Nanobody substitutions against D,D-heptose 1,7-bisphosphate phosphatase

The target is D,D-heptose 1,7-bisphosphate phosphatase: MKQKAIFLDRDGTLNIDHGYVHQIDDFEFIEGVIPTLRKLKQMGYLLVLVTNQSGIARGYFTEDQFLQLTEWFDWSLAEQGIDFDGLYYCPHHPDGIGEYKEDCDCRKPKAGMFIQAINDLNIDPTKSIMVGDKLEDLLAAENAGVKTKILVKTGKPVTDEGIKKADFVLDSLVDLPKML

The starting nanobody, numbered sequentially rather than by an antibody scheme, is: EVQLQASGGGLVQAGGSLRLSCAASGRISLASTWAWFRQAPGKEREFVTAIRGVGGRTSYTDSVKGRFTISRDNAKNTVYLEMNSLKPEDTAVYYCATTTSYNGDGYYSPEDYDYWGQGTQVTVSS

Structure prediction before any mutation:
């Protein structure tokens, strides 16, 4: 049977967006996010991270540094009873450096990370939700056929275009379980 | 102490197909890399393919590109190797391996891996 999923942006949705967060000491979960993730899992949703990481492409940090942080993220949540089901990122940017200079299919607002997750995890996008803090998050989800697009106010300032594209605008991811 | 159990080997005619499985006894980090290596009689263990957990990037040795496909089922803590268009030179014991944690970008060498399966024999006849 196909699964229902919550697709999640990282910076500005799960953690405070300090800019190019790539170190454990700089990673700070937004207030209430951890118990919220646990609640969403209990409601039967897969949890899927989909994050643009252009800092890799711009040379501000390495892919290895990002992968080390991501492993800490995975184990840190697992220790609290929260098993993420998939972790997807885009290290590319058209203006990037070296091997990361690419106009790829995975960078949001393109749908590549979502499509890969849908295939890998047997997800029904029509029963699934995207939560992000930027218009590009919502556009990527729409391009992948994800039914519900949610904008949160915990990251980048919301825009009129983002509000119009969103099915719902929430103060925080913390408010999502109330709607389900 | 994670244990890896490889299975699915056997005898097949040239041009045939096999699917290998490798299951872990416990949770493996989603960031861990999984790989398949193989060892033919009288030869050293050689890299066949790897899949990185984050992003699902795959790598293949040149001799198997287009014929072999690695995949991962995170819910089952299992990695697979789909082998198509098999050749007699693919005859070997196939070993699966994984890392317990992220340890850099190395994945070609046996020393890059922390846990190893016992191996499963693949024999391809002419």
């Amino acid at each position: 049977m196909k699964q229902k999923a919550i697709f999640l942006d990282r910076d500005g949705t799960l953690n405070i967006d300090h800019g190019y967060v790539h170190q454990i000491d700089d990673f700070e979960f937004i207030e209430g996010v951890i118990p919220t993730l646990r609640k969403l899992k209990q409601m039967g949703y897969l949890l899927v991270l989909v994050t643009n990481q252009s800092g890799i492409a711009r040379g501000y940090f390495t892919e290895d540094q990002f992968l080390q942080l991501t492993e800490w993220f995975d184990w840190s949540l697992a220790e609290q009873g929260i098993d993420f089901d998939g972790l997807y990122y885009c290290p590319h940017h058209p203006d990037g450096i070296g091997e990361y200079k690419e106009d790829c299919d995975c960078r949001k607002p393109k749908a590549g990370m979502f499509i890969q997750a849908i295939n890998d995890l047997n997800i029904d996008p029509t029963k699934s939700i995207m939560v992000g803090d930027k218009l590009e998050d919502l556009l990527a989800a729409e391009n992948a056929g994800v039914k519900t697009k949610i904008l949160v106010k915990t990251g980048k300032p919301v825009t009129d275009e983002g509000i119009k594209k969103a099915d719902f605008v929430l103060d925080s991811l913390v408010d999502l379980p109330k709607m389900l | 102490e994670v244990q890896l159990q490889a299975s699915g080997g056997g005898l097949v005619q040239a041009g045939g197909s096999l699917r290998l499985s490798c299951a872990a006894s416990g949770r493996i980090s989603l960031a861990s890399t999984w790989a398949w290596f193989r060892q033919a009689p009288g030869k050293e263990r050689e890299f066949v393919t790897a899949i990185r957990g984050v992003g699902g990037r795959t790598s293949y040795t040149d001799s198997v590109k287009g014929r072999f496909t690695i995949s991962r089922d995170n819910a089952k803590n299992t990695v697979y190797l789909e082998m198509n268009s098999l050749k007699p030179e693919d005859t070997a014991v196939y070993y699966c391996a994984t890392t317990t944690s992220y340890n850099g970008d190395g994945y070609y060498s046996p020393e890059d891996y922390d846990y190893w399966g016992q191996g499963t024999q693949v024999t391809v006849s002419s």

All structures and binding changes here are computed predictions, not measurements.

The first mutant carries R27T in CDR1. In silico, its affinity declines relative to the starting design. Binder R27 forms salt bridges with target D74 and D83 and rests against W75. Threonine is probably too short, and lacks the charge, to replace these contacts, and the mutant has no reliable placement. R27 stays.

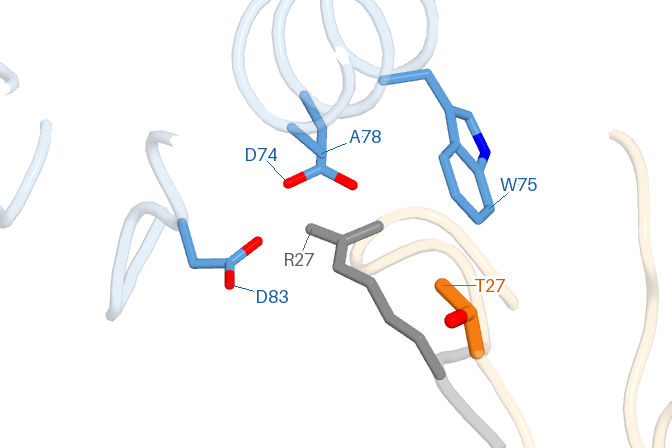
R27T on the starting pose near target D74, W75 and D83, with the old side chain gray, the new one orange and target residues blue. Only one of the repeated predictions is pictured each time, with dashes for its possible hydrogen bonds; the text goes by what most predictions agree on, which may be fewer bonds.

Next come R57L in CDR2 and D105M in CDR3. My guess from the modelling is that they leave binding about unchanged. The binder loses R57's salt bridge to target E63, but also the like-charge pairing of its D105 with target D64, so the effects may cancel. Neither new residue makes a lasting contact, and the starting design remains the current lead.

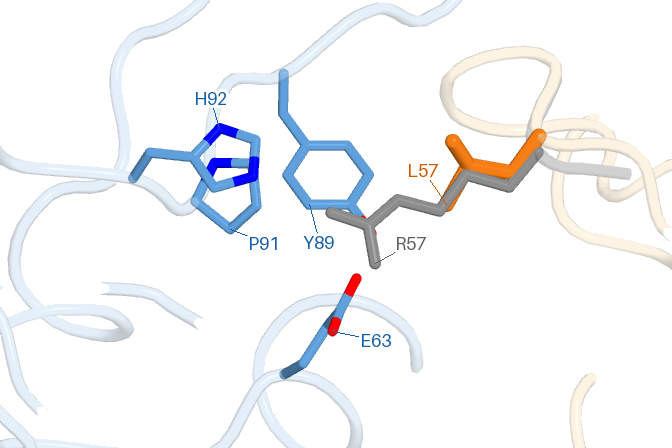
R57L near target E63, Y89, P91 and H92.

The mutant with G55Q in CDR2 and Y102R in CDR3 behaves as an improved binder in the model. Binder G55 makes a backbone hydrogen bond with target L87, whereas Q55 lies against target Y89 and bonds to its backbone. Binder R102 trades tyrosine's hydrogen bond to target D64 for a salt bridge and stays against Q68 and E71. Binder R52 also gains a salt bridge to D64. Positive charge plausibly suits this acidic helix, though the credit may be shared. This mutant becomes the current lead.

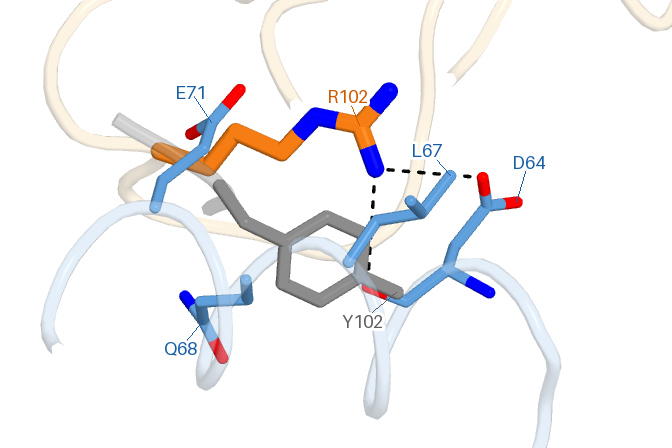
Y102R near target D64, L67, Q68 and E71, with the earlier binder laid onto the mutant's pose.

The reversion R102Y in the binder is expected to lower affinity sharply. It removes the salt bridge to target D64, and no dependable complex emerges. Q55 alone apparently cannot sustain the previous gain, so R102 stays.

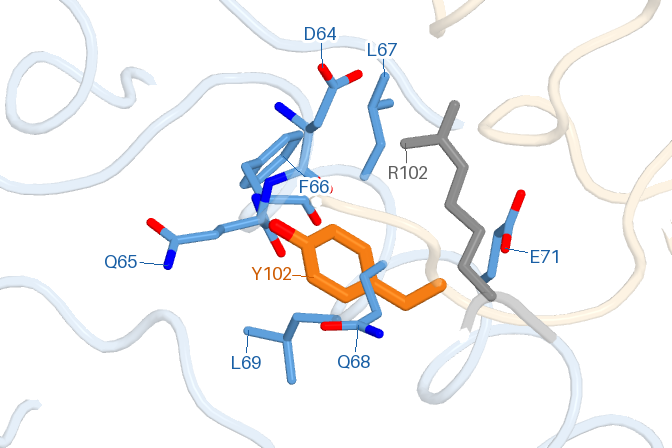
R102Y on the current lead's pose, along the target helix around D64, Q68 and E71.

The CDR3 mutant T100I is built from the current lead and is predicted to be the weaker binder. Binder T100 has a backbone hydrogen bond with target W75. Isoleucine replaces a hydroxyl with nonpolar bulk and may disturb that geometry, although the mutant's placement is uncertain. It is dropped.

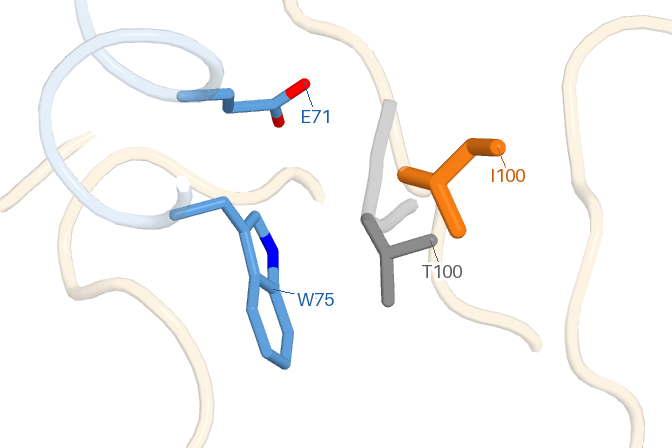
T100I on the current lead's pose, near target E71 and W75.

With S29G in CDR1 and R102Y together, affinity in silico falls far below the current lead's. Binder S29 hydrogen-bonds to target D74, and binder R102 pairs with target D64. Removing the hydroxyl and the charge may loosen both sites, and the binder finds no settled position. The pair is not adopted.

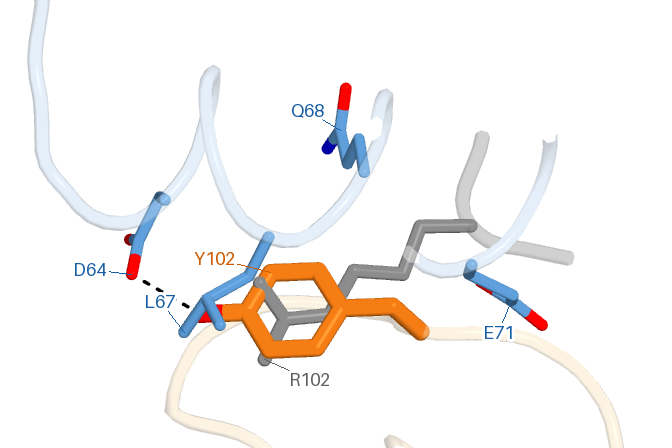
R102Y in the double mutant, near target D64, L67, Q68 and E71.

For A31T in CDR1, my reading of the prediction is that binding weakens greatly. Binder A31 sits against target T70 and E71. A branched side chain may crowd that spot in the present arrangement, but there is no trustworthy pose to check. The current lead stands.

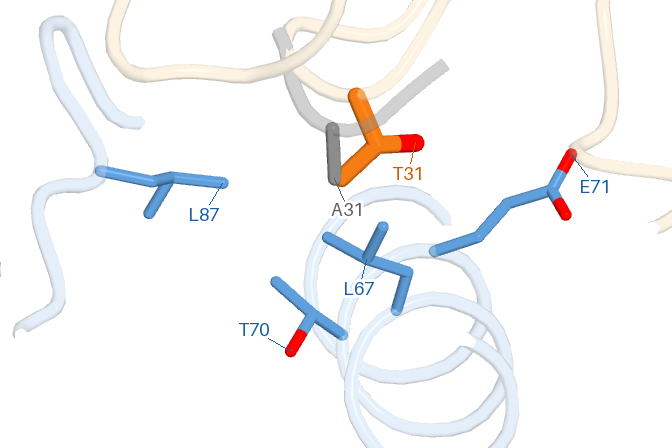
A31T near target L67, T70, E71 and L87.

The mutant with W34I, G56N and T100R, one in each CDR, behaves as a severely compromised binder in the model. Of the original binder residues, only T100 has a steady contact, with target W75. Arginine may fit poorly there, or losing tryptophan may unsettle the nanobody itself. The complex is too uncertain to assign blame, and the set is dropped.

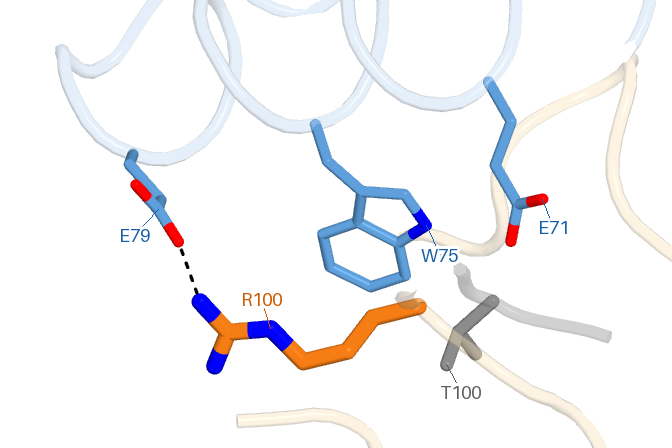
T100R near target E71, W75 and E79.

A31T and R102Y together in the binder are expected to lower affinity, though less than either does alone. Binder T31 keeps alanine's contacts with target T70 and E71, while Y102 hydrogen-bonds to target D64 and leans on L67. The salt bridges from binder R102 and R52 to D64 disappear, which may account for the deficit. The current lead is unchanged.

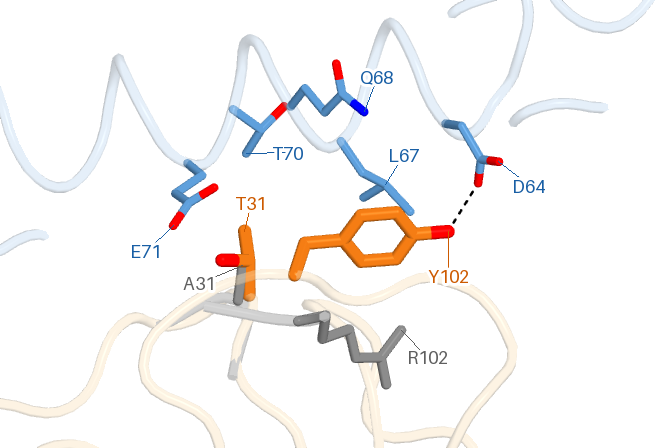
R102Y and A31T near target D64, L67, T70 and E71, with the earlier binder laid onto the mutant's pose.

Built from the current lead, the CDR3 mutant with S101G and R102Y is computed to be the weaker binder. Binder S101 only grazes target E71, so losing R102's salt bridge is the likelier cause, though the docking is unresolved. The decline is milder than with R102Y alone, but the pair is not kept.

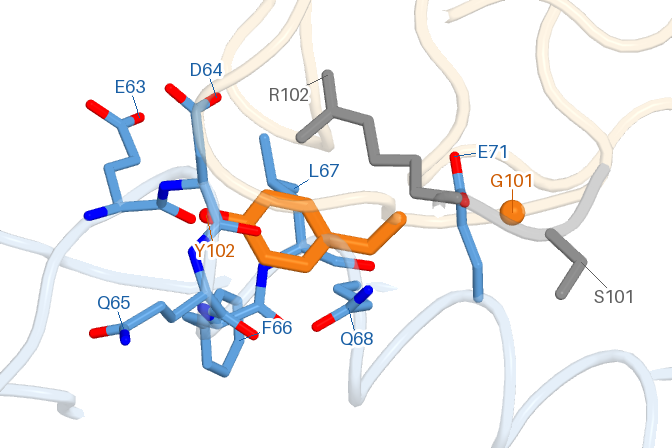
R102Y and S101G on the current lead's pose, near target D64, L67, Q68 and E71.

The next mutant combines S29G, A31T and R102Y. In silico, its affinity improves over the current lead, and the pose shifts. Binder G29 gives up serine's hydrogen bond and only brushes target D74 and W75, while binder L30 gains packing against D74. Binder T31 rests on target T70 and E71. In place of arginine's salt bridge, Y102 hydrogen-bonds to target D64, lies along L67 and Q68, and has a backbone hydrogen bond with E71. Binder V54 trades target Y88 for Y89, and binder R52 loses its salt bridge.

Only S29G separates this mutant from the A31T and R102Y pair, yet S29G with R102Y is predicted to do very poorly without T31. Glycine's flexibility may permit a seating that suits threonine and tyrosine together. All three join Q55 in the current lead.

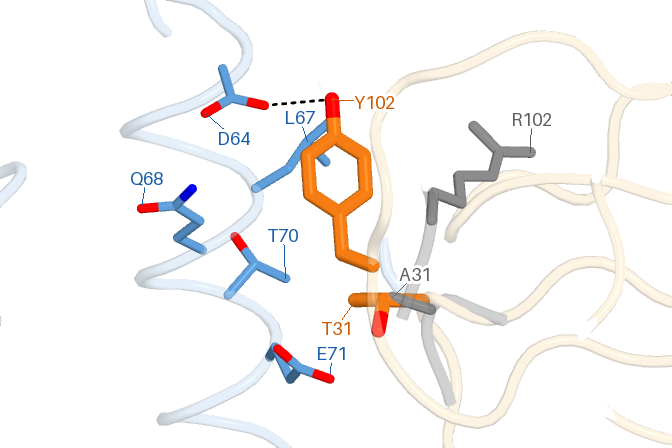
R102Y and A31T in the triple mutant near target D64, L67, T70 and E71, with the earlier binder laid onto its pose.

Turning to I28G and L30F in CDR1, my guess from the model is that they weaken binding greatly. Binder I28 hardly reaches target W75, but L30 nestles against target D74 and F84 and has a backbone hydrogen bond with D74. Phenylalanine may be too bulky, or consecutive glycines may leave the loop too floppy. No clear binding mode results, and both are discarded.

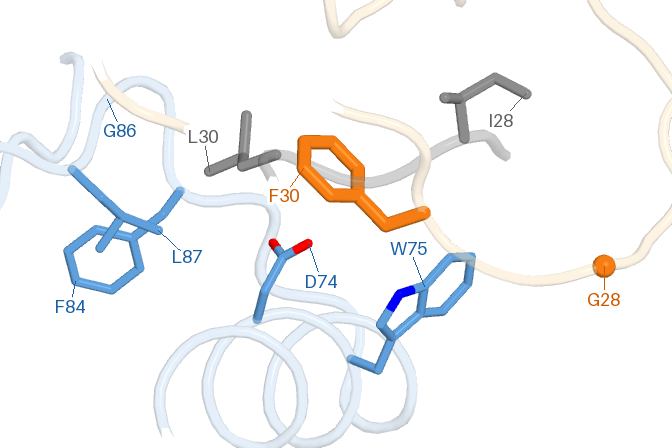
L30F and I28G on the current lead's pose, near target D74, W75, F84 and L87.

The mutant with G29D, V54I and T100V behaves as a much poorer binder in the model, with no reliable placement. Aspartate at binder position 29 could repel target D74. Isoleucine could overfill the spot where V54 meets target L87 and Y89, and valine removes a hydroxyl from T100, which now just skims target E71. These effects cannot be separated, and none of the substitutions is kept.

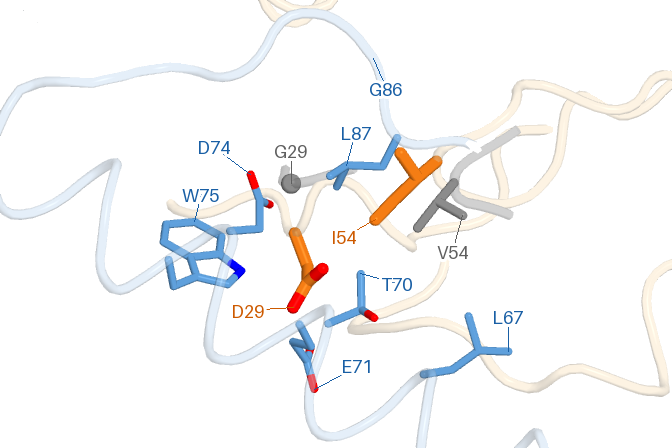
V54I and G29D on the current lead's pose, near target L67, D74, W75 and L87.

S101G alone in the binder is expected to raise affinity. Serine and glycine both make only glancing contact with target E71, so the contacts do not explain the gain. Added backbone freedom might help the neighbouring binder residue Y102 settle. G101 enters the current lead.

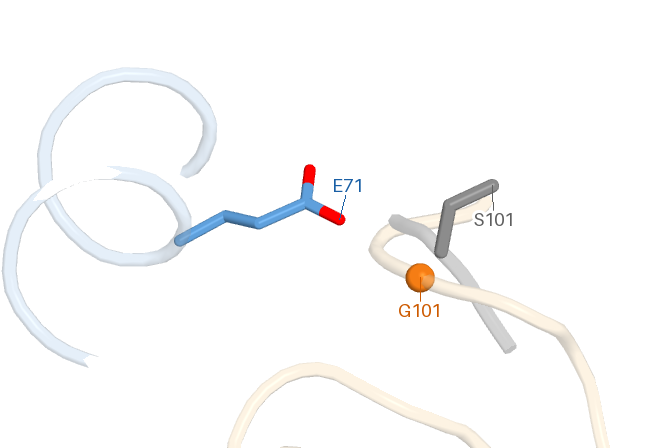
S101G beside target E71.

The CDR2 mutant G56N is built from the current lead and is predicted to be the stronger binder. Binder G56 has no lasting contact, whereas N56 touches target D120 and hydrogen-bonds to it. An amide is a good donor for a carboxylate, and it probably helps by extending the interface along this helix. The earlier loss with W34I and T100R thus likely reflects those partners or the older background. N56 is kept.

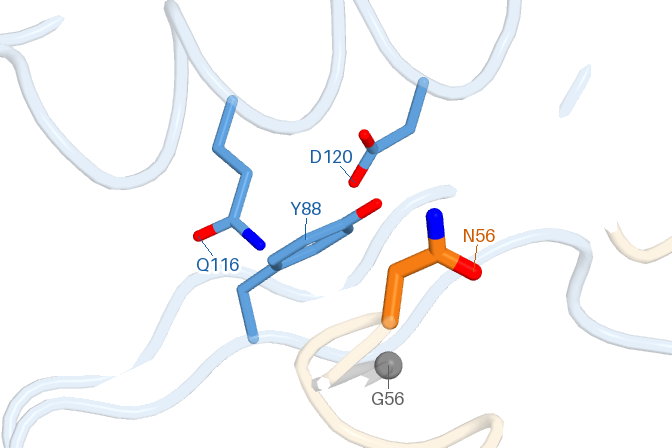
G56N near target Y88, Q116 and D120.

With G29L and L30K in CDR1, affinity in silico drops far below the current lead's. Leucine adds bulk where binder G29 skirts target D74 and W75. Lysine puts a charge where binder L30 meets the nonpolar target residues F84 and L87, and nearby D74 may not compensate. Either could explain why no stable arrangement is found. Both are rejected.

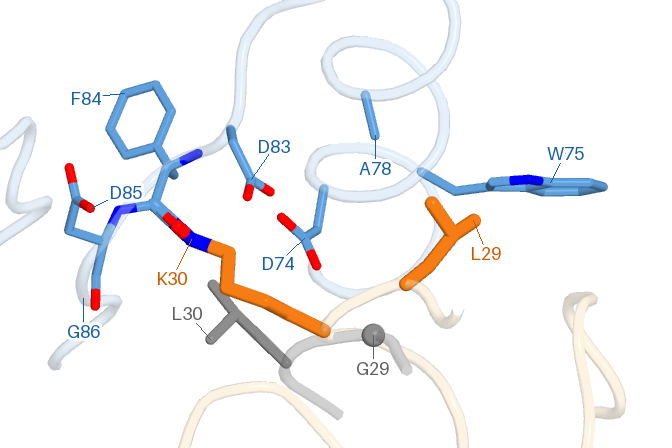
L30K and G29L near target D74, W75, D83 and F84.

For R27E, I take the prediction to mean much weaker binding. Binder R27 bridges target D74 and D83 and lies against W75 and A78. Glutamate would turn that attraction into repulsion, and the mutant cannot be placed with confidence. Together with R27T, this suggests a need for a long, positive side chain. R27 stays.

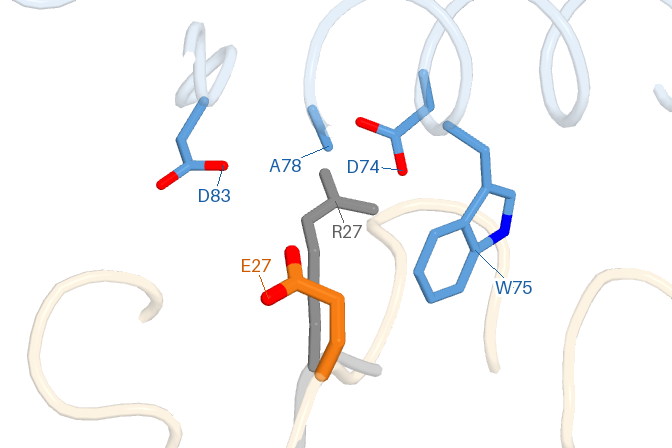
R27E near target D74, W75, A78 and D83.

The mutant with T31F, W34M and N56S behaves as a heavily compromised binder in the model. Binder T31 now hydrogen-bonds to target E71 while resting on T70 and E71, and phenylalanine would replace its hydroxyl with a large ring. Serine may fall short of target D120, and binder W34 has no steady contact to lose. With no credible pose, the cause remains open, and the set is dropped.

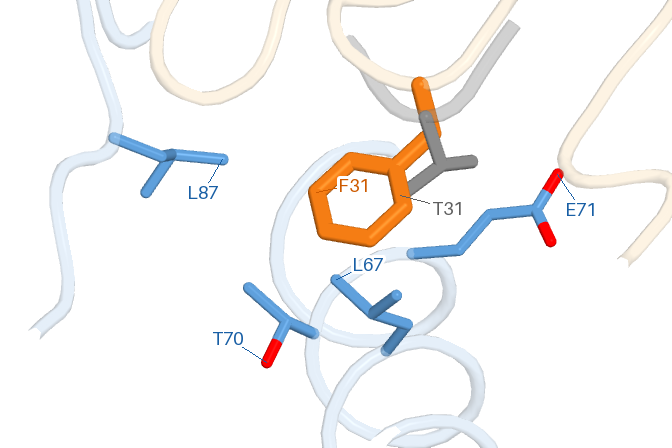
T31F near target L67, T70, E71 and L87.

The best design overall carries S29G, A31T, G55Q, G56N and S101G, with the original tyrosine back at position 102. It is predicted to bind far better than the start, through a confidently modelled interface: EVQLQASGGGLVQAGGSLRLSCAASGRIGLTSTWAWFRQAPGKEREFVTAIRGVQNRTSYTDSVKGRFTISRDNAKNTVYLEMNSLKPEDTAVYYCATTTGYNGDGYYSPEDYDYWGQGTQVTVSS

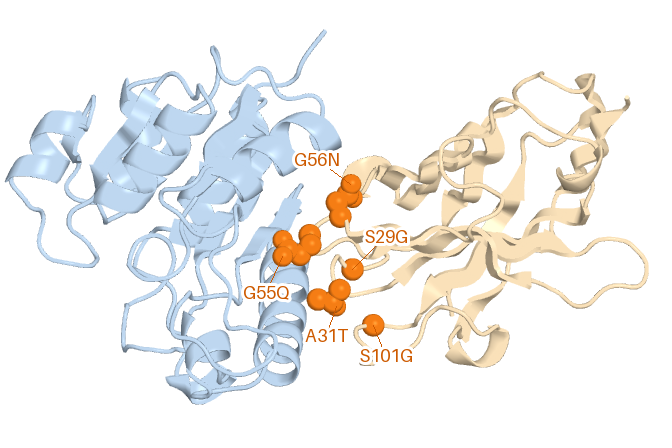
The whole final complex, with the target pale blue, the binder pale orange and side chains that differ from the start as orange spheres.

The predictions favor a binder that meets this target's acidic residues with positive charge or hydrogen-bond donors and covers the nonpolar patches between them. In CDR1, that means arginine at 27 for target D74 and D83, leucine at 30 for target F84 and L87, and a small residue at 31 against target T70 and E71. In CDR2, they favor valine at 54 against target L67, L87 and Y89, glutamine at 55 along the target strand from L87 to Y89, and asparagine at 56 for target D120. In CDR3, position 102 should engage target D64. Arginine is preferred with the original CDR1, while tyrosine does well alongside binder G29 and T31, and better still with G101.

The predictions disfavor threonine or glutamate at 27, isoleucine at 100, and adopting only part of the G29, T31 and Y102 combination. Large or acidic residues at 29, phenylalanine or lysine at 30, and phenylalanine at 31 also look worth avoiding, though that evidence comes only from mutants with several substitutions.